A lysine on one helix of phosphoribosylglycinamide formyltransferase-1 is the landmark of this site, salt-bridged to neighbouring aspartates in the starting nanobody's CDR2. Glutamates and leucines lie along the same helix, offering hydrogen bonds right beside hydrophobic surface.

Target sequence: MTNEQRAEALIQKYGFDFKKISKEEIRLLIKTEITHFQEGSSEYLRLLCGYLYCIGDISDVSLIERAKYDLNMDVGCMIDQEWIDSLKNGGIEDEYVRTRDEIIKSFIFYYKDFKAEDYEMYL

Starting nanobody: QVQLVESGGGVVQPGRSLRLSCAASGFTVSTNDMGWYRQAPGKQRELVASIDDDGDYTNYADSVKGRFTISRDNSKNTMYLQMNSLKPEDTAVYYCARLVVLDPGSFGLKYYWGQGTQVTVSS

Here is the predicted structure of the unmutated complex.
């Protein structure tokens, strides 16, 4: 499976009812990917980190930071610093960070219609 | 062969303490999480506490925060749950669980369960 196909399948499994998503499952998937990163896009790992953001446990900041900073520059650019800053500040708006509700709405808006086929190259 | 064996359950008065142990064998994967779940009669199984393989990431149900402490000793392949200030609502069968990723190229997850140990808190 491509990383986009893995991301699409993950969205189908977990959906957007974040209270029902096991943070333990998401954490393990992230740690496994950090250890054995599958070459290709960062879409799968980004989605996993976004799930941890939307679940909203501040103790997960360090794991999201490991994912963002310890792999490669593409992953580093794709995982949003705003997610980390928002978790640290308790989800309140400041000059450079949207509210938690706005960030969650943006996450859902991006992923609700996510399709792996839209990322296939065609020349 | 994967095996999980719980011990340390019993009948205690409110306000007392118990320590549960979970011995694991047959695990060969390098990344896995362990946890304690409980199930009271007529209720769904719920997470009580979880801990990752390094001990860096824990989670607690809100109902047990500040009273219960999860720990693990990887040299003995054993997990512990220290349960302080026990309440009647803590009465349940407590299950040890281990969560693993089956395939690094997918997100397939597997739970391994122990047989359970009864904890009864009554005056």
């Amino acid at each position: 499976m491509t990383n986009e196909q893995r991301a699409e399948a993950l969205i189908q499994k977990y959906g957007f009812d974040f209270k029902k998503i096991s943070k333990e499952e998401i954490r393990l998937l992230i740690k496994t990917e950090i250890t054995h990163f599958q070459e290709g896009s960062s879409e799968y790992l980004r989605l996993l980190c976004g799930y941890l953001y939307c679940i909203g446990d501040i103790s997960d900041v360090s794991l999201i930071e490991r994912a963002k900073y310890d792999l490669n520059m593409d992953v580093g650019c794709m995982i949003d610093q705003e997610w980390i800053d928002s978790l640290k500040n308790g989800g309140i708006e400041d000059e450079y960070v949207r509210t938690r509700d706005e960030i969650i709405k943006s996450f859902i808006f991006y992923y609700k219609d996510f399709k792996a086929e839209d990322y296939e190259m065609y020349l | 062969q994967v095996q999980l064996v719980e011990s340390g359950g019993g009948v205690v008065q409110p306000g007392r303490s118990l320590r549960l142990s979970c011995a694991a064998s047959g695990f060969t994967v390098s990344t896995n999480d362990m946890g304690w779940y409980r199930q009271a009669p007529g209720k769904q199984r719920e997470l009580v506490a979880s801990i990752d393989d390094d001990g860096d990431y824990t989670n607690y149900a809100d109902s047990v925060k500040g009273r219960f402490t999860i720990s693990r000793d990887n040299s003995k392949n054993t997990m512990y749950l220290q349960m302080n200030s026990l309440k009647p609502e803590d009465t349940a069968v407590y299950y040890c669980a281990r969560l693993v990723v089956l395939d690094p190229g997918s997100f397939g997850l597997k739970y391994y369960w122990g047989q359970g140990t009864q904890v009864t808190v009554s005056s």

Numbering is sequential along each chain rather than by an antibody scheme, making that lysine target Lys31. All structures and outcomes here are computed, and none has been checked at the bench. Each candidate is built on the template, the best design so far.

## Gly105→Tyr

Gly105, in the binder's CDR3, only grazes target Arg6 and Gln38. With tyrosine there, predicted affinity is essentially unchanged. Tyr105 lies against target His36 and Gln38, and its backbone hydrogen-bonds to Arg6, but these contacts apparently add little. The starting design remains the template.

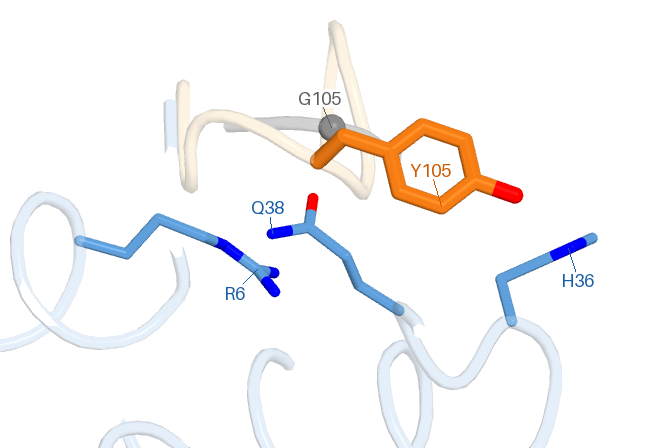
Gly105→Tyr, with the old residue gray, the new one orange, and target Arg6, His36 and Gln38 blue. In every panel, a dashed line is a polar contact in that particular model; the text goes by what most predictions agree on, which may be fewer bonds.

## Asp33→Lys and Pro104→Ala

Asp33 in CDR1 brushes target Glu24, Leu28 and Lys31, while Pro104 in CDR3 just reaches target Arg6. The candidate underperforms badly in silico and is dropped. No reliable binding mode emerges. Repulsion from Lys31 or a looser CDR3 could be responsible, but the effects cannot be separated.

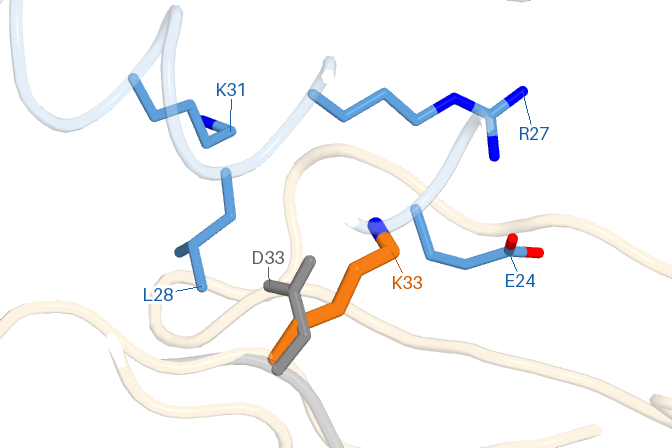
Asp33→Lys beside target Glu24, Arg27, Leu28 and Lys31.

## Val101→Pro

Val101 in CDR3 rests on target Leu28 and Thr32. Proline is predicted to destabilize the complex greatly, so the template stands. The binder can no longer be placed with confidence. Proline restricts the backbone, which may not suit the loop in this particular sequence context.

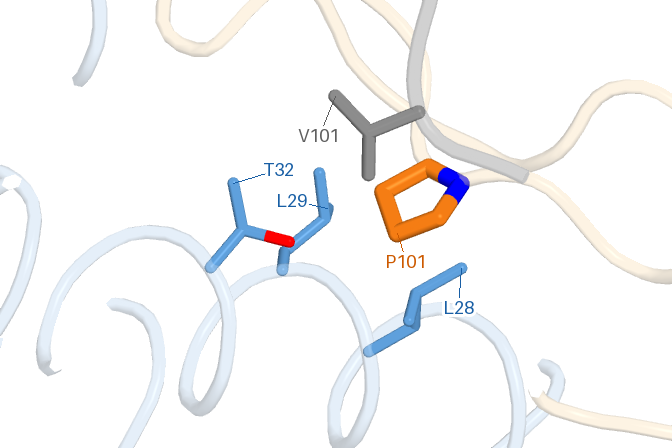
Val101→Pro laid onto the template's pose, with target Leu28, Leu29 and Thr32.

## Gly108→Glu

Gly108 in CDR3 makes no lasting contact with the target. This candidate is predicted to bind much more tightly and becomes the template. Glu108 has no steady partner either, so contacts do not explain the gain. Replacing a flexible glycine may favor the loop's bound shape.

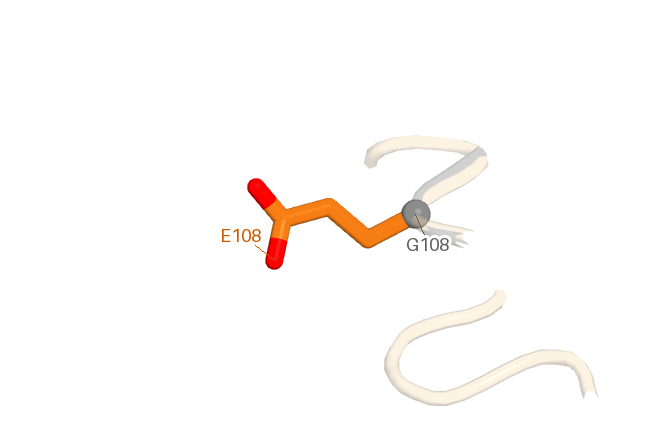
Gly108→Glu, with no target residue near enough to draw.

## Asn59→Phe

Asn59 in CDR2 sits against target Lys23 and Glu24, hydrogen-bonding to the latter. Predicted affinity is far lower with phenylalanine, and asparagine stays. The ring lies instead on target Arg27 and Ser59. Binder Asp52 and Asp53 lose their salt bridges to Lys31 while binder Asp33 gains one, suggesting that CDR2 shifts without its link to Glu24.

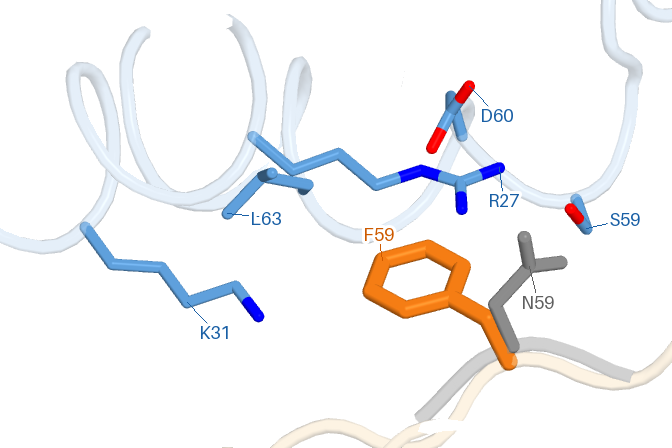
Asn59→Phe, with the old binder laid onto the new pose, near target Arg27, Lys31, Ser59, Asp60 and Leu63.

## Leu99→Tyr

Leu99 in CDR3 nestles among target Glu24, Glu25 and Leu28. The tyrosine candidate is predicted to bind far worse and is set aside. Its placement is uncertain; a long, rigid phenol probably fits poorly where leucine sits.

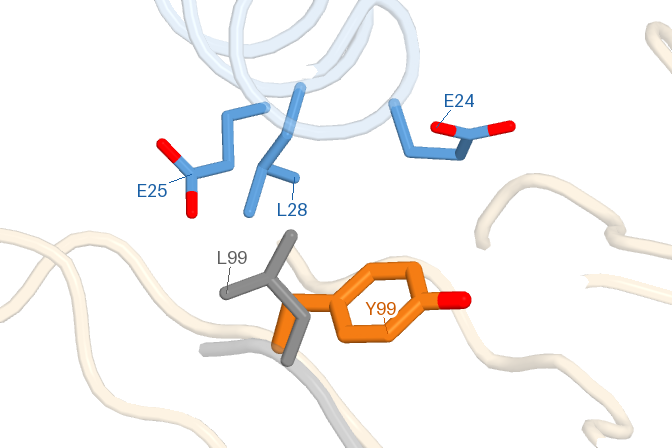
Leu99→Tyr against target Glu24, Glu25 and Leu28.

## Asn59→Gln

This substitution keeps the binder amide that touches target Lys23 and bonds to Glu24, but extends it by a methylene. Binding is predicted to be much weaker, and the template keeps Asn59. Gln59 hydrogen-bonds to target Arg27 and Asp60 instead, and Lys31 trades its bridge to binder Asp52 for one to Asp33. Reach seems to matter as well as polarity.

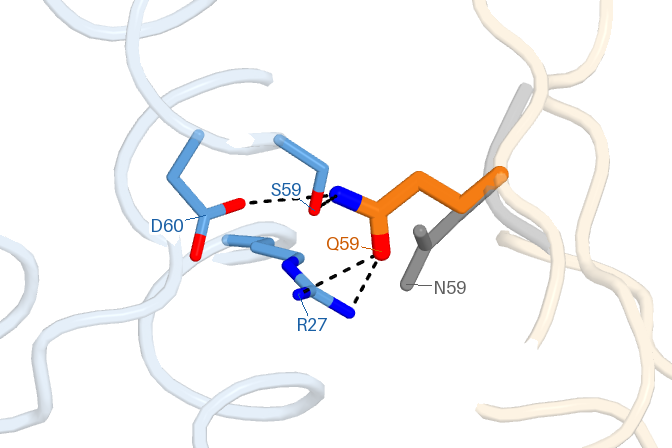
Asn59→Gln, with the old binder laid onto the new pose, near target Arg27, Ser59 and Asp60.

## Pro104→Phe

In the current template, Pro104 touches target Thr32 and its backbone hydrogen-bonds to target Arg6. Phenylalanine performs about equally in silico and is not adopted. It keeps both contacts and adds target His36, so there appears to be room for a ring but little reward.

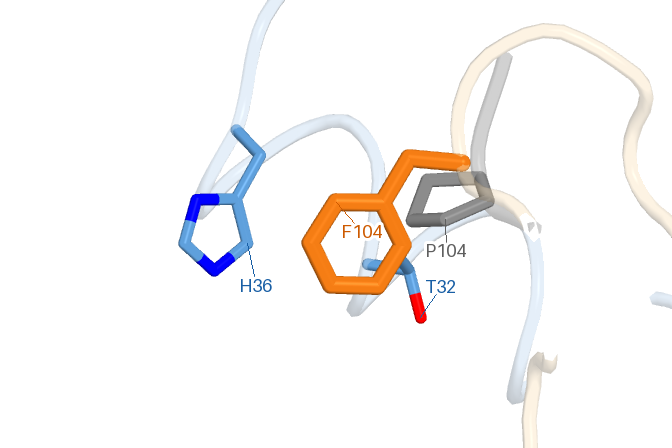
Pro104→Phe near target Thr32 and His36.

## Leu99→Phe

Binder Leu99, lodged against target Glu24, Glu25 and Leu28, now becomes a ring without a hydroxyl. The substitution is predicted to destabilize the complex severely, and leucine stays. Again no dependable pose appears, which suggests that tyrosine's trouble lies in its bulk or shape more than its hydroxyl.

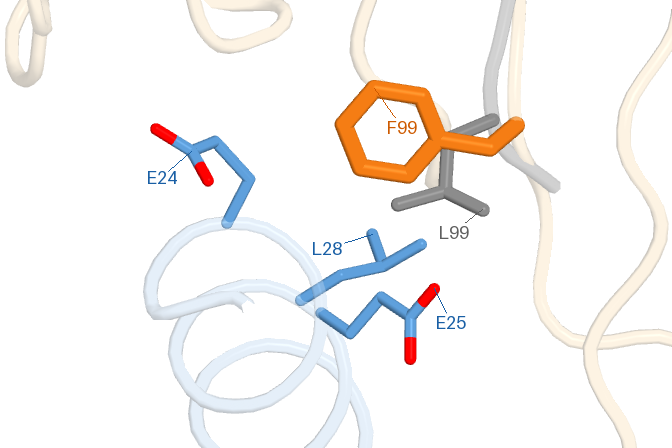
Leu99→Phe among target Glu24, Glu25 and Leu28.

## Thr58→Tyr and Leu99→Ile

Thr58 in CDR2 hydrogen-bonds through its backbone to target Arg27, and binder Leu99 covers target Glu24, Glu25 and Leu28. Together the substitutions give far lower predicted affinity, and neither is kept. The bound arrangement is unresolved. Isoleucine's branching near the backbone may spoil a close fit, though the tyrosine could equally be at fault.

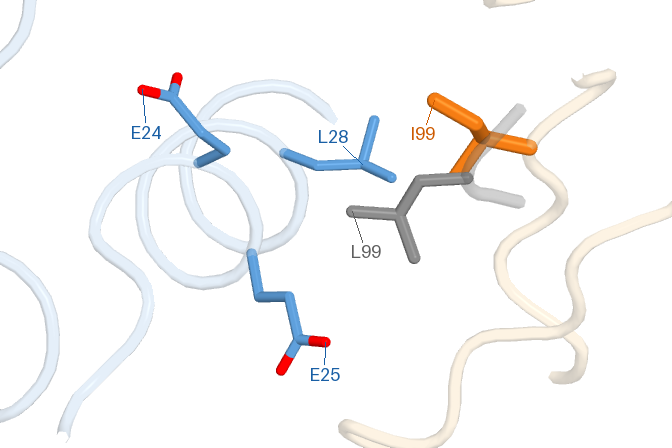
Leu99→Ile with target Glu24, Glu25 and Leu28.

## Val101→Pro and Gly105→Gln

In CDR3, Val101 contacts target Leu28 and Thr32, and the Gly105 backbone hydrogen-bonds to target Arg6. This pair outperforms the template in silico, and both substitutions carry forward.

Pro101 retains Leu28, and Gln105 keeps the backbone bond. Binder Leu109 now reaches Leu28, binder Pro104 moves from Thr32 to target His36, and binder Asp33 replaces Asp54 in bridging to Lys31. Since proline alone fares so poorly on the starting design, it presumably depends on Gln105, Glu108 or both. Its own contribution here is unknown.

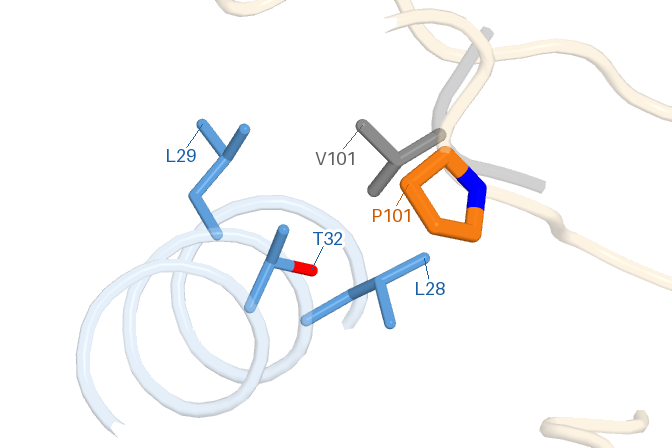
Val101→Pro beside target Leu28, Leu29 and Thr32.

## Leu99→Arg

Arginine brings a positive charge to where binder Leu99 meets target Glu24, Glu25 and Leu28. The candidate is predicted to bind far more weakly and is discarded. It yields no convincing complex. Despite the nearby acids, this spot seems to need leucine's compact hydrophobic shape.

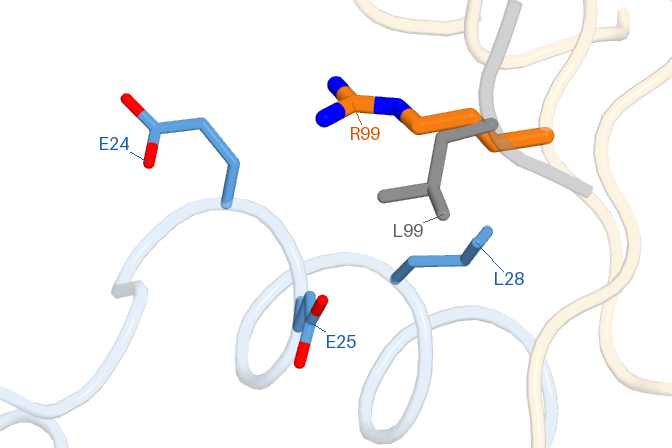
Leu99→Arg facing target Glu24, Glu25 and Leu28.

## Pro101→Arg and Pro104→Trp

Binder Pro101 lies on target Leu28, while Pro104 touches target His36 and bonds through its backbone to Arg6. Replacing both sharply lowers predicted affinity, so the prolines remain. Without a trustworthy pose, added bulk, added charge and lost loop rigidity are all possible causes.

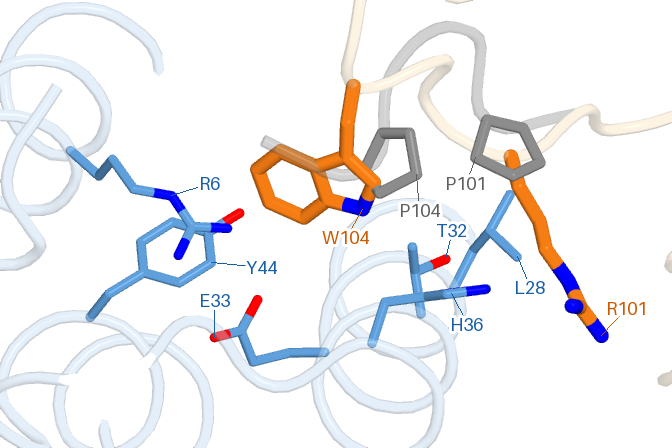
Pro101→Arg and Pro104→Trp laid onto the template's pose, with target Arg6, Leu28, Thr32, Glu33, His36 and Tyr44.

## Phe107→Ile

Phe107 in CDR3 occupies a patch formed by target Ala9, Leu10, Lys13 and Leu29. The isoleucine candidate is predicted to bind better and takes over as template. Ile107 gives up Leu29, keeps the rest and adds target Arg6 and Tyr44, although binder Gln105 loses its backbone bond to Arg6. A smaller, branched hydrophobe may settle more comfortably against these helices.

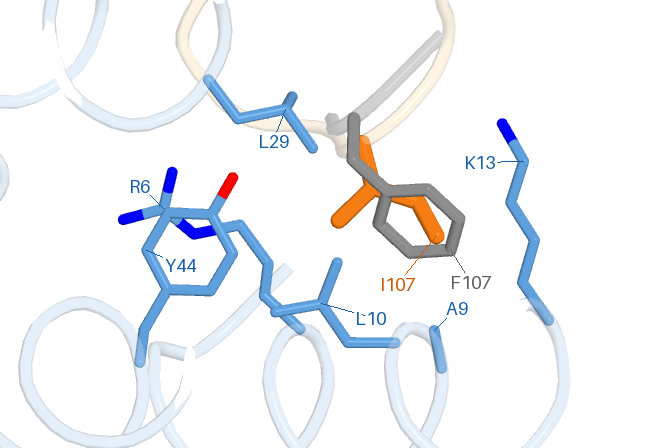
Phe107→Ile among target Arg6, Ala9, Leu10, Lys13, Leu29 and Tyr44.

## Asp53→Ser

Asp53 in CDR2 forms a salt bridge with target Lys31. Serine leaves predicted affinity about level, and the template is unchanged. Ser53 hydrogen-bonds to the same lysine, and binder Asp33 and Asp52 probably supply enough negative charge.

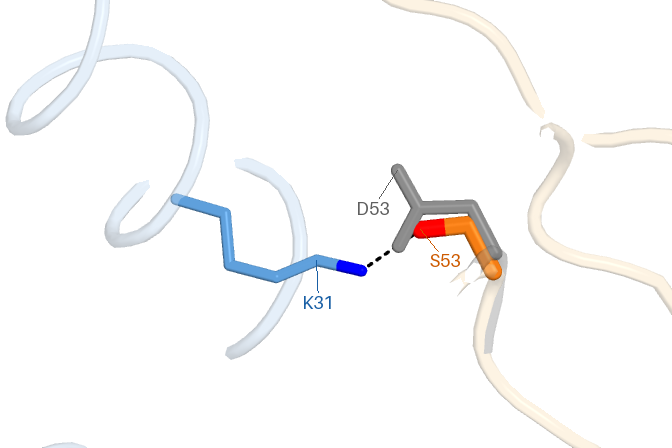
Asp53→Ser next to target Lys31.

## Thr58→Ser

Binder Thr58, whose backbone bonds to target Arg27, loses a methyl group. The complex is predicted to be about as stable as before, so threonine stays. Ser58 has no persistent contact, and binder Tyr57 leaves target Ser62 and Leu63 to hydrogen-bond to Lys23. That bond and a new salt bridge from binder Asp52 to Arg27 may offset the losses.

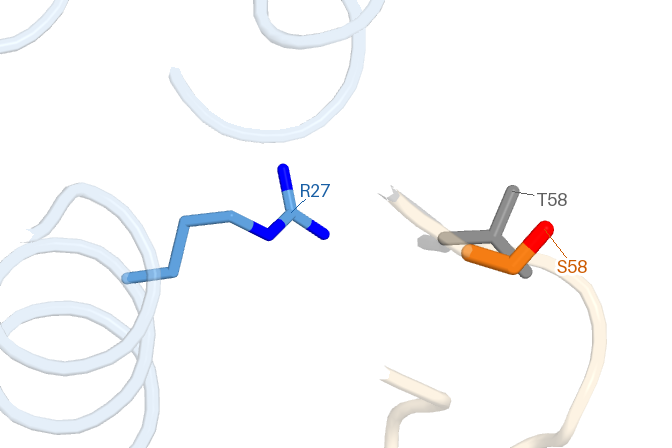
Thr58→Ser next to target Arg27.

## The final design

The best design is the Phe107→Ile candidate, which also carries Val101→Pro, Gly105→Gln and Gly108→Glu. It is predicted to bind far better than the starting nanobody, and its interface is modelled with confidence.

Final sequence: QVQLVESGGGVVQPGRSLRLSCAASGFTVSTNDMGWYRQAPGKQRELVASIDDDGDYTNYADSVKGRFTISRDNSKNTMYLQMNSLKPEDTAVYYCARLVPLDPQSIELKYYWGQGTQVTVSS

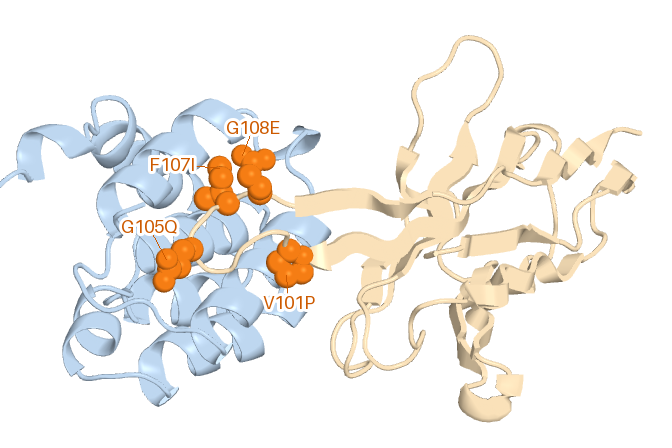
The final complex, with the target pale blue, the binder pale orange and the side chains that differ from the start as orange spheres.

## What this target wants

The predictions favor a polar grip from CDR1 and CDR2 alongside hydrophobic packing from CDR3. Target Lys31 draws binder Asp33, Asp52 and Asp53, though serine suffices at 53. Target Glu24 takes hydrogen bonds from binder Ser50 and the short amide of Asn59, and target Glu25 takes one from Tyr111.

In CDR3, the models prefer moderately sized aliphatic side chains: Leu99 against target Leu28, Leu109 over Leu28 and Leu29, and Ile107 against Ala9, Leu10 and Tyr44. They also strongly favor glutamate over glycine at binder position 108 despite its lack of contacts, and accept Pro101 only in the loop that also has Gln105 and Glu108.

The predictions argue against aromatics or arginine at binder position 99, and against glutamine or phenylalanine at 59. Phe104 and Tyr105 each add contacts without improving predicted affinity, so fit along the target's helices appears to matter more than extra reach toward its loop.